Minibinder design against a Nonlabens lipocalin-like protein

The binder covers a stretch of mostly β-strand surface on a lipocalin-like domain-containing protein from Nonlabens, where hydrophobic side chains lie beside serines and threonines. Structures here are computed, and every verdict on binding is a prediction from the modeled interface, not a measurement.

Target: MKKILGLLFLATALIACETEPLDPSLNGGTPGGGSGSGGGTVTASIVGDWDYDDYVTNTTLTATVMGNTVASTSSNELVSATSVLSFNSDGTYTVVGDQTFEIFSQGISQGNQTISINDSGTYVVNGSDLDLVPSSSQSSSGLPQFGQDADFTIDILTATDLVILINSDTTQNVNGATQRIEVDGFGDFTRQ

Starting binder: DEEKLEKLIKTIKILEEFQEQYQKEFDKSGSFSFLFLQNIIIQFQQMIVLLEKLAEKVEKSMQ

This is the structural model for those sequences.
């Protein structure tokens, strides 16, 4: 069963000679969140089990090959989830359950996809920085892998609410071709 | 022209090679990046299809 390639027959493309990377303001997302590392709020623990309320990512892929630049955008917007994000006190995390996303390509809905997730890895929290290292499916191809190159920022962490901002901007040169992958997004969670 | 067509064909092949690499990672996937890999594969497919149509248009204009 082809997982995703058979779903998309809509050819919308930009031969982008003029398109530049996304606005860096997306890294902060929330204006005026106080002074940032305030110390006094560090009593809120990320440890626990978290239900998905919302999850949105926007991805821009730019490839430059033999002087030709081509760019494409896509997004995923959570429709529903039964998955649970768990942060354990031993420094491990898991995401287990089903998620249904609406997938957009160049702004045009491609329909919904439901996936079953059983992911794990390790995490470290440094102030508002959340470092996630997946334990499975580490790429050996030398291509960028999302989980390792993304910046996760804790925007809200209370006894009941967790908001994580997702940002990545990676560039790789392979066989004289350049590919750049830019991601911005967020996850919105409620403690079980 | 012939030079443009040759470049387009070579570009398509390189993009197909990138897409194949991501497809291999996706087939192994049980990771947090599962949706990310799907999106990248879709985006390469879109690029490939567009360039194929452009190459056909260029080829026809040369006849």
């Amino acid at each position: 069963m082809k997982k995703i390639l058979g779903l998309l027959f809509l050819a919308t493309a930009l031969i982008a000679c003029e398109t530049e990377p996304l606005d860096p303001s997306l890294n902060g997302g929330t204006p005026g969140g106080g002074s940032g590392s305030g110390g006094g709020t560090v009593t809120a623990s990320i440890v626990g089990d978290w239900d998905y309320d919302d999850y949105v990512t926007n991805t821009t892929l730019t490839a430059t090959v033999m002087g030709n630049t081509v760019a494409s955008t896509s997004s995923n917007e959570l429709v529903s989830a039964t998955s649970v994000l768990s942060f354990n006190s031993d420094g491990t995390y898991t995401v287990v359950g089903d998620q249904t996303f609406e997938i957009f390509s160049q702004g045009i809905s491609q329909g919904n996809q439901t996936i079953s997730i059983n992911d794990s890895g390790t995490y470290v929290v440094n102030g508002s920085d959340l470092d996630l290292v997946p334990s499975s499916s580490q790429s050996s191809s030398g291509l960028p892998q999302f989980g390792q190159d993304a910046d996760f920022t804790i925007d809200i962490l209370t006894a009941t609410d967790l908001v994580i901002l997702i940002n990545s901007d990676t560039t790789q040169n392979v066989n004289g071709a350049t590919q750049r992958i830019e991601v911005d997004g967020f996850g919105d969670f409620t403690r079980q | 022209d012939e030079e443009k067509l040759e470049k387009l064909i070579k570009t398509i092949k390189i993009l197909e090679e990138f897409q194949e690499q991501y497809q291999k990672e996706f087939d192994k996937s049980g990771s947090f990046s599962f949706l990310f890999l799907q999106n990248i594969i879709i985006q390469f497919q879109q690029m490939i299809v567009l360039l194929e149509k452009l190459a056909e248009k260029v080829e026809k204009s040369m006849q």

The binder has 63 residues in two helices. The first lies against target V65, M66, V174 and Q179, and the second crosses target L61, V70 to N76, F101 and I181. Each trial mutates the reference, meaning the best binder so far.

Trial 1, K10→V + M47→I, is predicted to be harmful. Binder K10 packs on target M66, and binder M47 on target L61 and V70 to S72. The mutant has no reliable docked position, so neither mutation can be singled out.

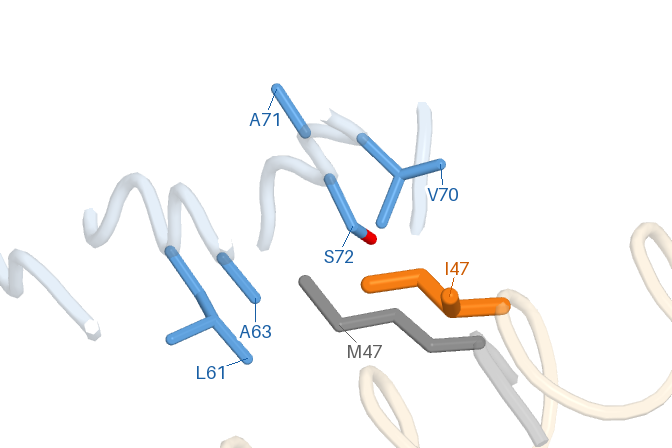
M47→I near target L61, V70 and S72, with the old side chain gray, the new one orange and target residues blue. Throughout, dashed lines are the polar contacts of just the one model drawn; only those that persist from model to model count as bonds in the text.

Trial 2, I14→Y + I42→V, comes out behind in the prediction. Binder I14 rests on target V65, while binder I42 only grazes target S105. Tyrosine may be too bulky here, but no convincing complex emerges to check that.

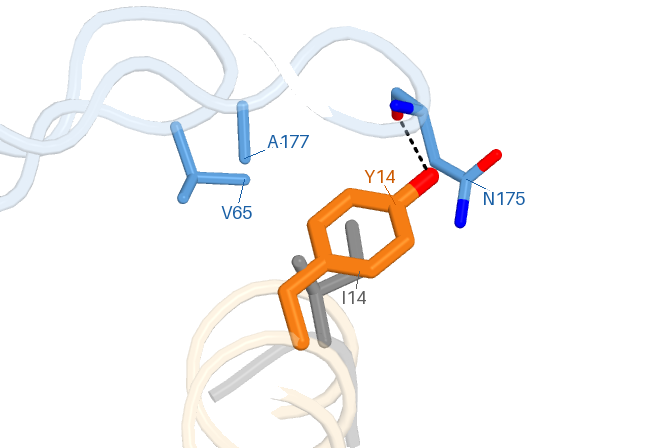
I14→Y beside target V65, N175 and A177.

Trial 3, Q23→E + L35→D, is predicted to be harmful. Binder Q23 has no regular partner, but binder L35 packs on target F101 and I115. The placement becomes uncertain, plausibly because a charge suits that hydrophobic patch poorly.

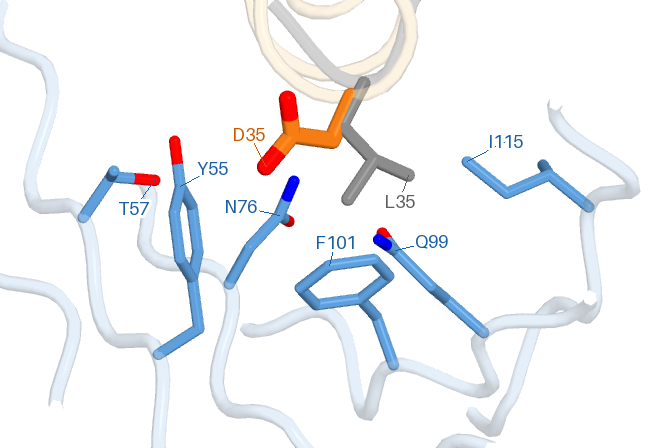
L35→D near target N76, F101 and I115.

Trial 4, F32→Y + F34→Y + L50→Y + L54→K, comes out ahead in the prediction and becomes the reference. None of the old residues holds a steady contact. In the shifted pose, binder Y32 packs on target D119 and S139, binder Y34 hydrogen-bonds to target Q113 and packs on I115, and binder Y50 reaches target V70. Binder K54 stays free. The tyrosines probably share the gain by widening the interface.

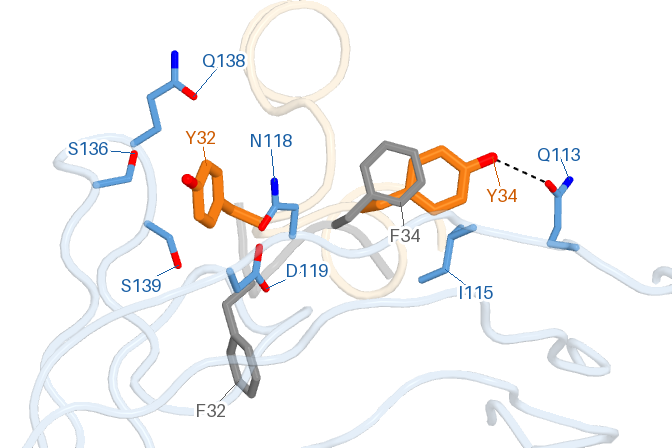
F32→Y and F34→Y near target Q113, I115, D119 and S139, with the old binder laid onto the new pose.

Trial 5, Q46→P + M47→I, falls behind in the prediction. Proline gives up binder Q46's hydrogen bonds to target S72 and S105, touches Q106 instead, and may distort the helix. Binder I47 lacks methionine's contact with target L61.

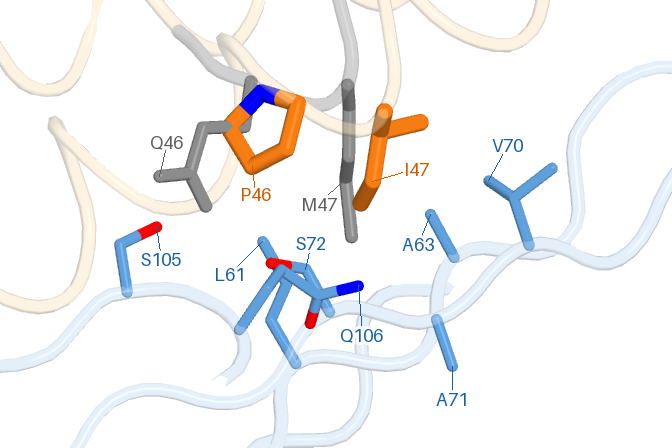
Q46→P and M47→I near target L61, S72, S105 and Q106.

Trial 6, F36→Y + Y50→F, is predicted to be harmless but brings no gain, so the reference stays. Binder residue 36 keeps target I181 but loses F146, and binder residue 50 leaves target V70. Neither contact seems essential.

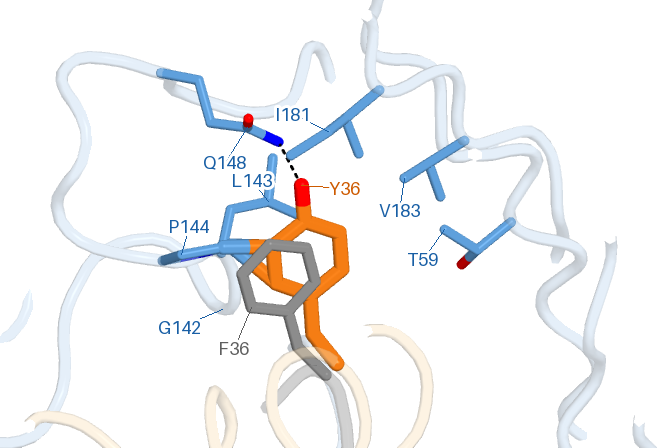
F36→Y near target L143, I181 and V183.

Trial 7, Y50→G + E52→D, is predicted to be harmful. Binder residue 52 is off the interface either way. Glycine loses target V70, but so did phenylalanine, so a weakened helix is a likelier cause. Binder Q43 also loses its hydrogen bonds to the backbone of target T59 and S72.

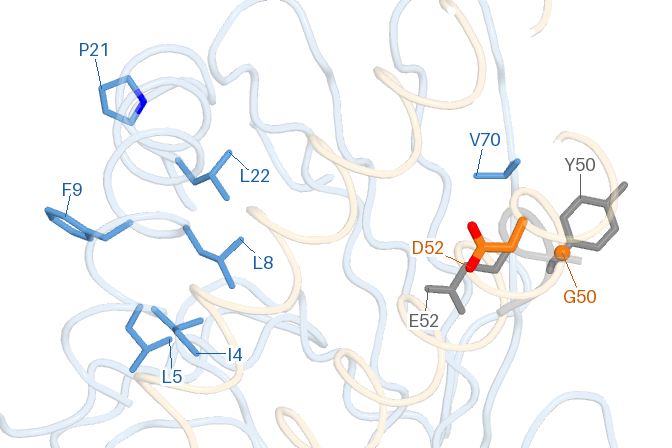
Y50→G and E52→D, with target L5, F9 and V70.

Trial 8, E56→F + E59→L, comes out level in the prediction and is not kept. Neither binder position engages the target before or after, so the added hydrophobic surface has no partner.

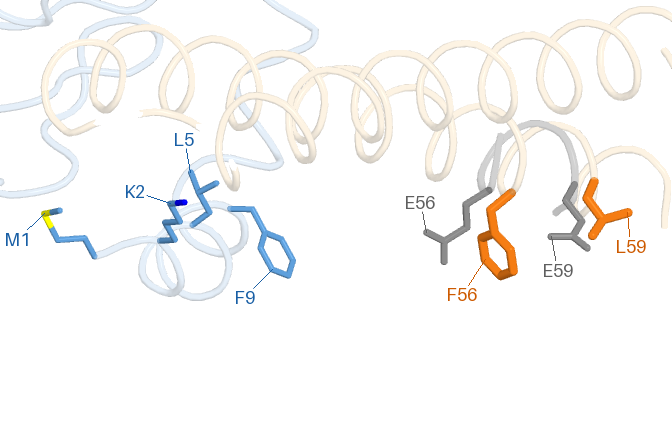
E56→F and E59→L, with target M1, K2, L5 and F9.

Trial 9, K28→Q + E52→K + E59→M, also leaves the prediction about even, and the reference stands. None of the three makes a lasting contact. Binder Q43 trades backbone partners, from target T59 and S72 to T73 and S74.

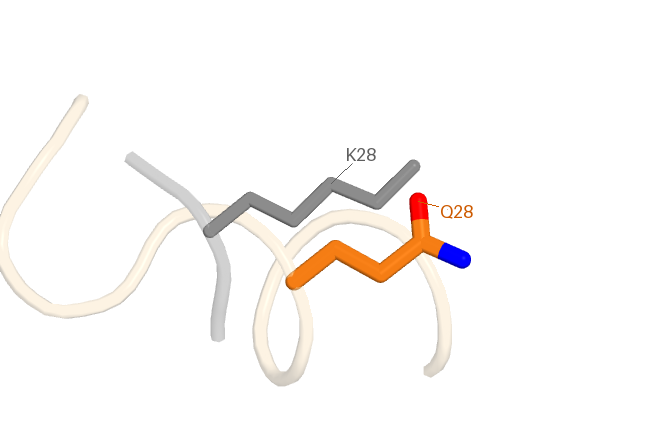
K28→Q, with no target residue close enough to draw.

Trial 10, I40→E + E52→W, comes out far behind in the prediction, with no dependable pose. Binder I40 packs on target I181, whereas binder E52 touches nothing steadily. Burying a carboxylate against isoleucine is the likelier problem.

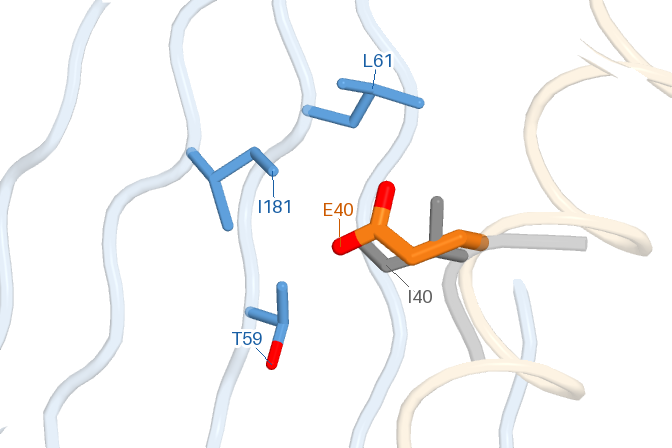
I40→E near target T59, L61 and I181.

Trial 11, F36→I + Q43→L, is predicted to be harmful. Binder I36 keeps target F146 but loses I181. Binder L43 packs where glutamine did, on target L61 and S72 to S74, but its side chain cannot hydrogen-bond, which probably matters along this polar strand.

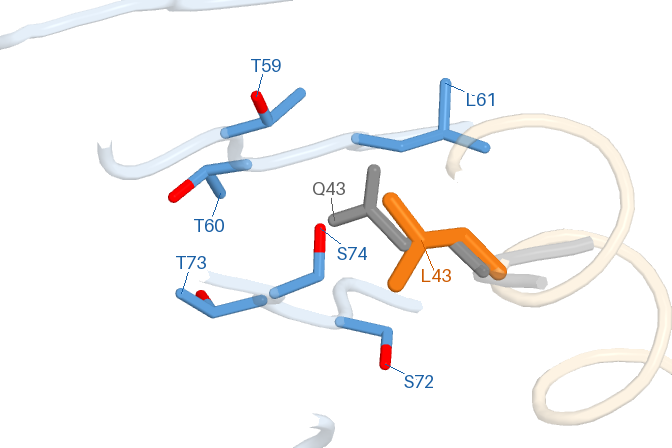
Q43→L near target T59, L61, S72 and S74.

Trial 12, L15→F + E52→T, ends up behind in the prediction. Binder F15 turns a glancing contact with target A63 and V65 into packing on both and on V70, while binder residue 52 remains free. However, binder Q43 and M47 lose contacts with target S72, suggesting that the ring displaces the second helix.

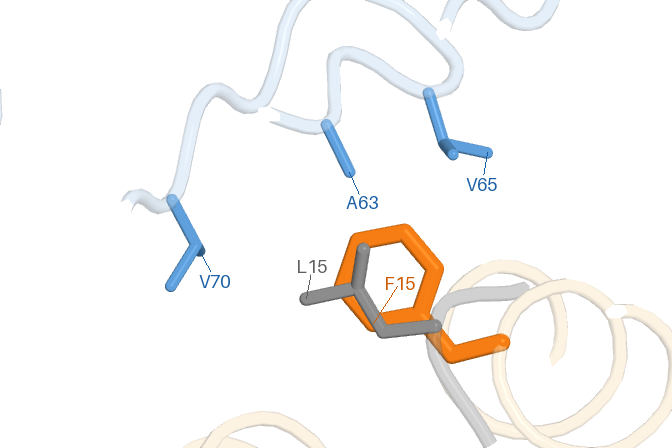
L15→F against target A63, V65 and V70.

Trial 13, Q43→N + F44→Y, is predicted to be helpful and becomes the reference. Binder Q43 bonded to the backbone of target T59 and S72. The shorter N43 bonds to the backbone of target T59, T73 and S74, and to the S72 and S74 side chains. Binder Y44 keeps the packing on target L61 and Q179 and adds a hydrogen bond to Q179. Either mutation could contribute.

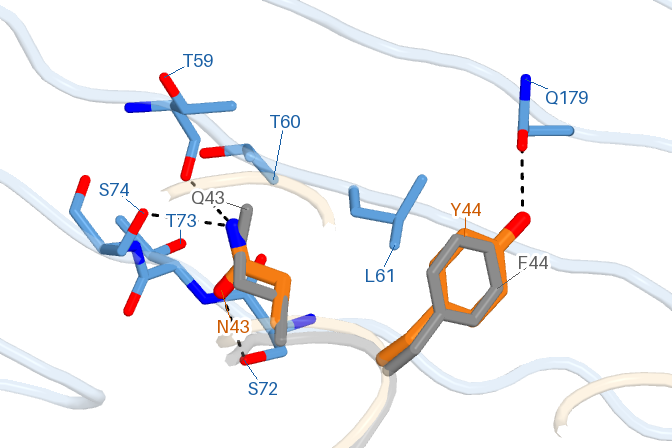
Q43→N and F44→Y among target T59, L61, S72, S74 and Q179.

Trial 14, L35→F + N43→W + Q46→T, is predicted to be very harmful. The old binder residues supply packing on target L8 and F101, the N43 network, and a hydrogen bond to target S105. The mutant cannot be placed with confidence, perhaps because tryptophan overfills the asparagine's site.

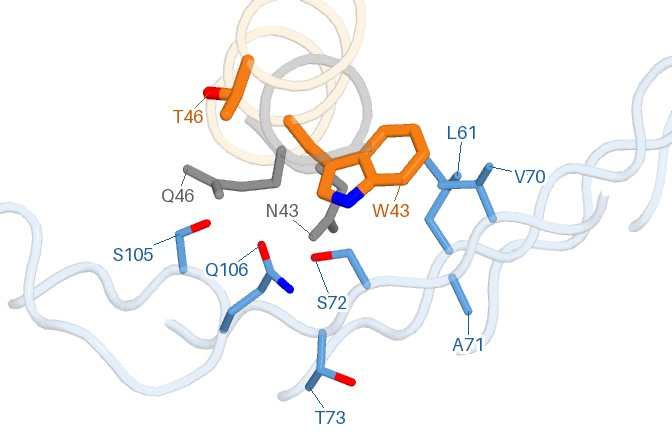
N43→W and Q46→T near target L61, S72, T73 and S105.

Trial 15, I14→V + Q21→L + Y22→E, comes out behind in the prediction. Binder V14 still meets target V65, and binder residue 21 stays free. The likely cost is binder Y22, which packed on target F146 and Q179 and hydrogen-bonded to the latter. Glutamate hardly reaches Q179.

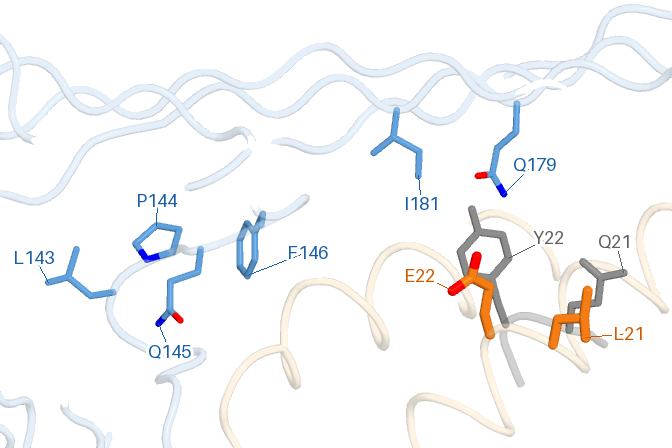
Y22→E and Q21→L, with target L143, F146 and Q179.

Trial 16, F36→Y + Q46→N, moves ahead in the prediction and is carried forward. Binder Y36 keeps target I181 and exchanges F146 for L143 and V183. Binder N46 keeps target S105 and Q106 and adds a hydrogen bond to S72. Since F36→Y brought no gain in trial 6, asparagine is the likelier contributor, though the backgrounds differ.

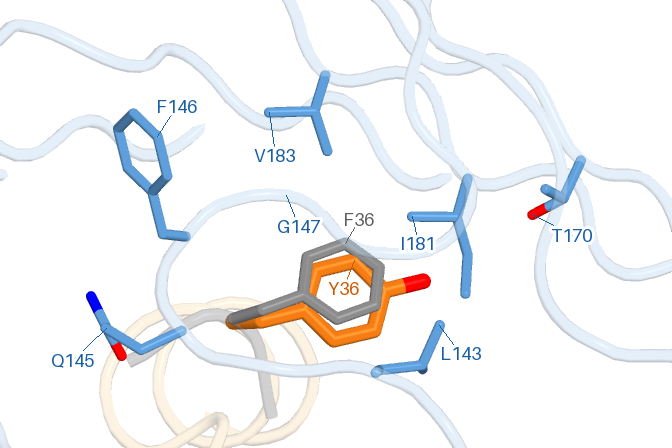
F36→Y near target L143, F146, I181 and V183.

Trial 17, F18→I + Y36→F + I40→V, is predicted to be helpful and replaces the reference. Binder I18 keeps target V174 and swaps A177 for N175. Binder F36 returns to target F146 and I181, and binder V40 loosens its hold on target I181. The contacts do not clearly explain the gain.

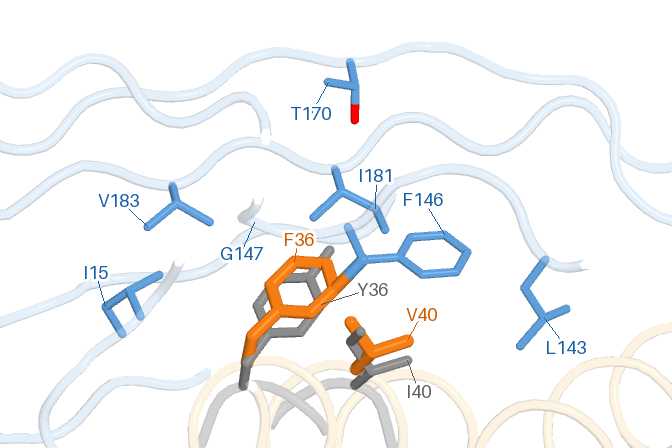
Y36→F and I40→V near target L143, F146, I181 and V183.

Trial 18, T11→G + M47→I, comes out ahead in the prediction and is kept. Binder G11 only brushes target V65, where threonine packed, while binder K10, I14 and L15 gain target M66, N175 and V65 respectively. Losing the side chain may let the helix settle closer. Binder I47 exchanges target A63 for S72. M47→I also appeared in two losing trials, so its effect may depend on the accompanying mutations.

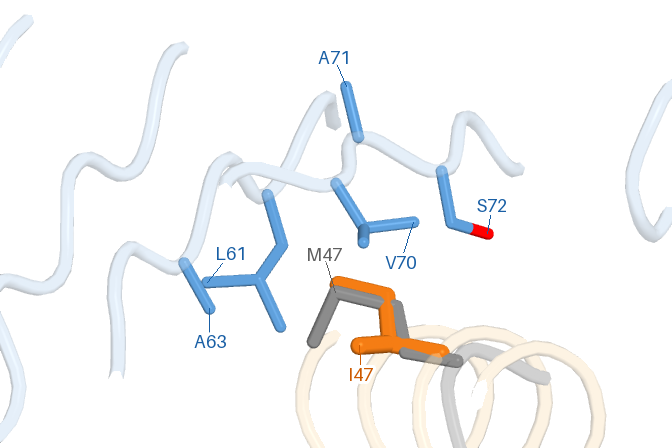
M47→I against target L61, V70, A71 and S72.

That design is the overall best, far ahead of the start in the prediction and with a confidently modeled interface.

Final binder: DEEKLEKLIKGIKILEEIQEQYQKEFDKSGSYSYLFLQNVIINYQNIIVYLEKKAEKVEKSMQ

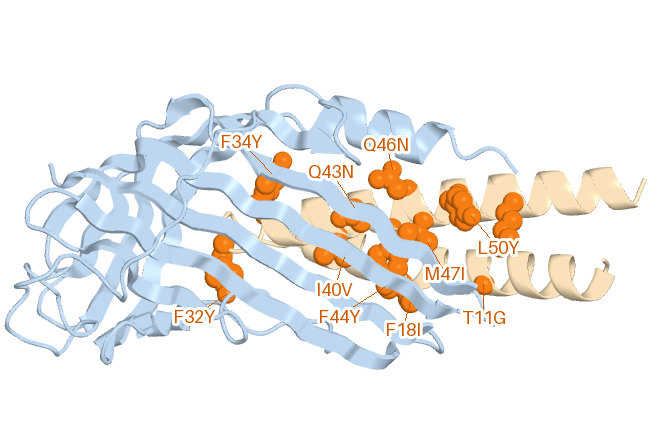
The final complex, with the target pale blue, the binder pale orange and side chains that differ from the start as orange spheres.

The predictions favor short polar side chains at the center: asparagines at binder 43 and 46, hydrogen-bonding to target S72 to S74 and S105. Around them, they favor aliphatic residues at binder 14, 15, 35, 40 and 47, facing target V65, F101, I181 and V70, and an aromatic ring at binder 36. Tyrosines at binder 22, 32, 34 and 44 combine packing with hydrogen bonds near target Q179, D119 and Q113, and glycine is accommodated at binder 11.

They disfavor designs with acidic residues at binder 22, 35 or 40, large rings at 14, 15 or 43, leucine at 43, proline at 46 or glycine at 50. Changes near the binder's C-terminus make little predicted difference. All mutations were tested in combination, so each single-position preference is an inference.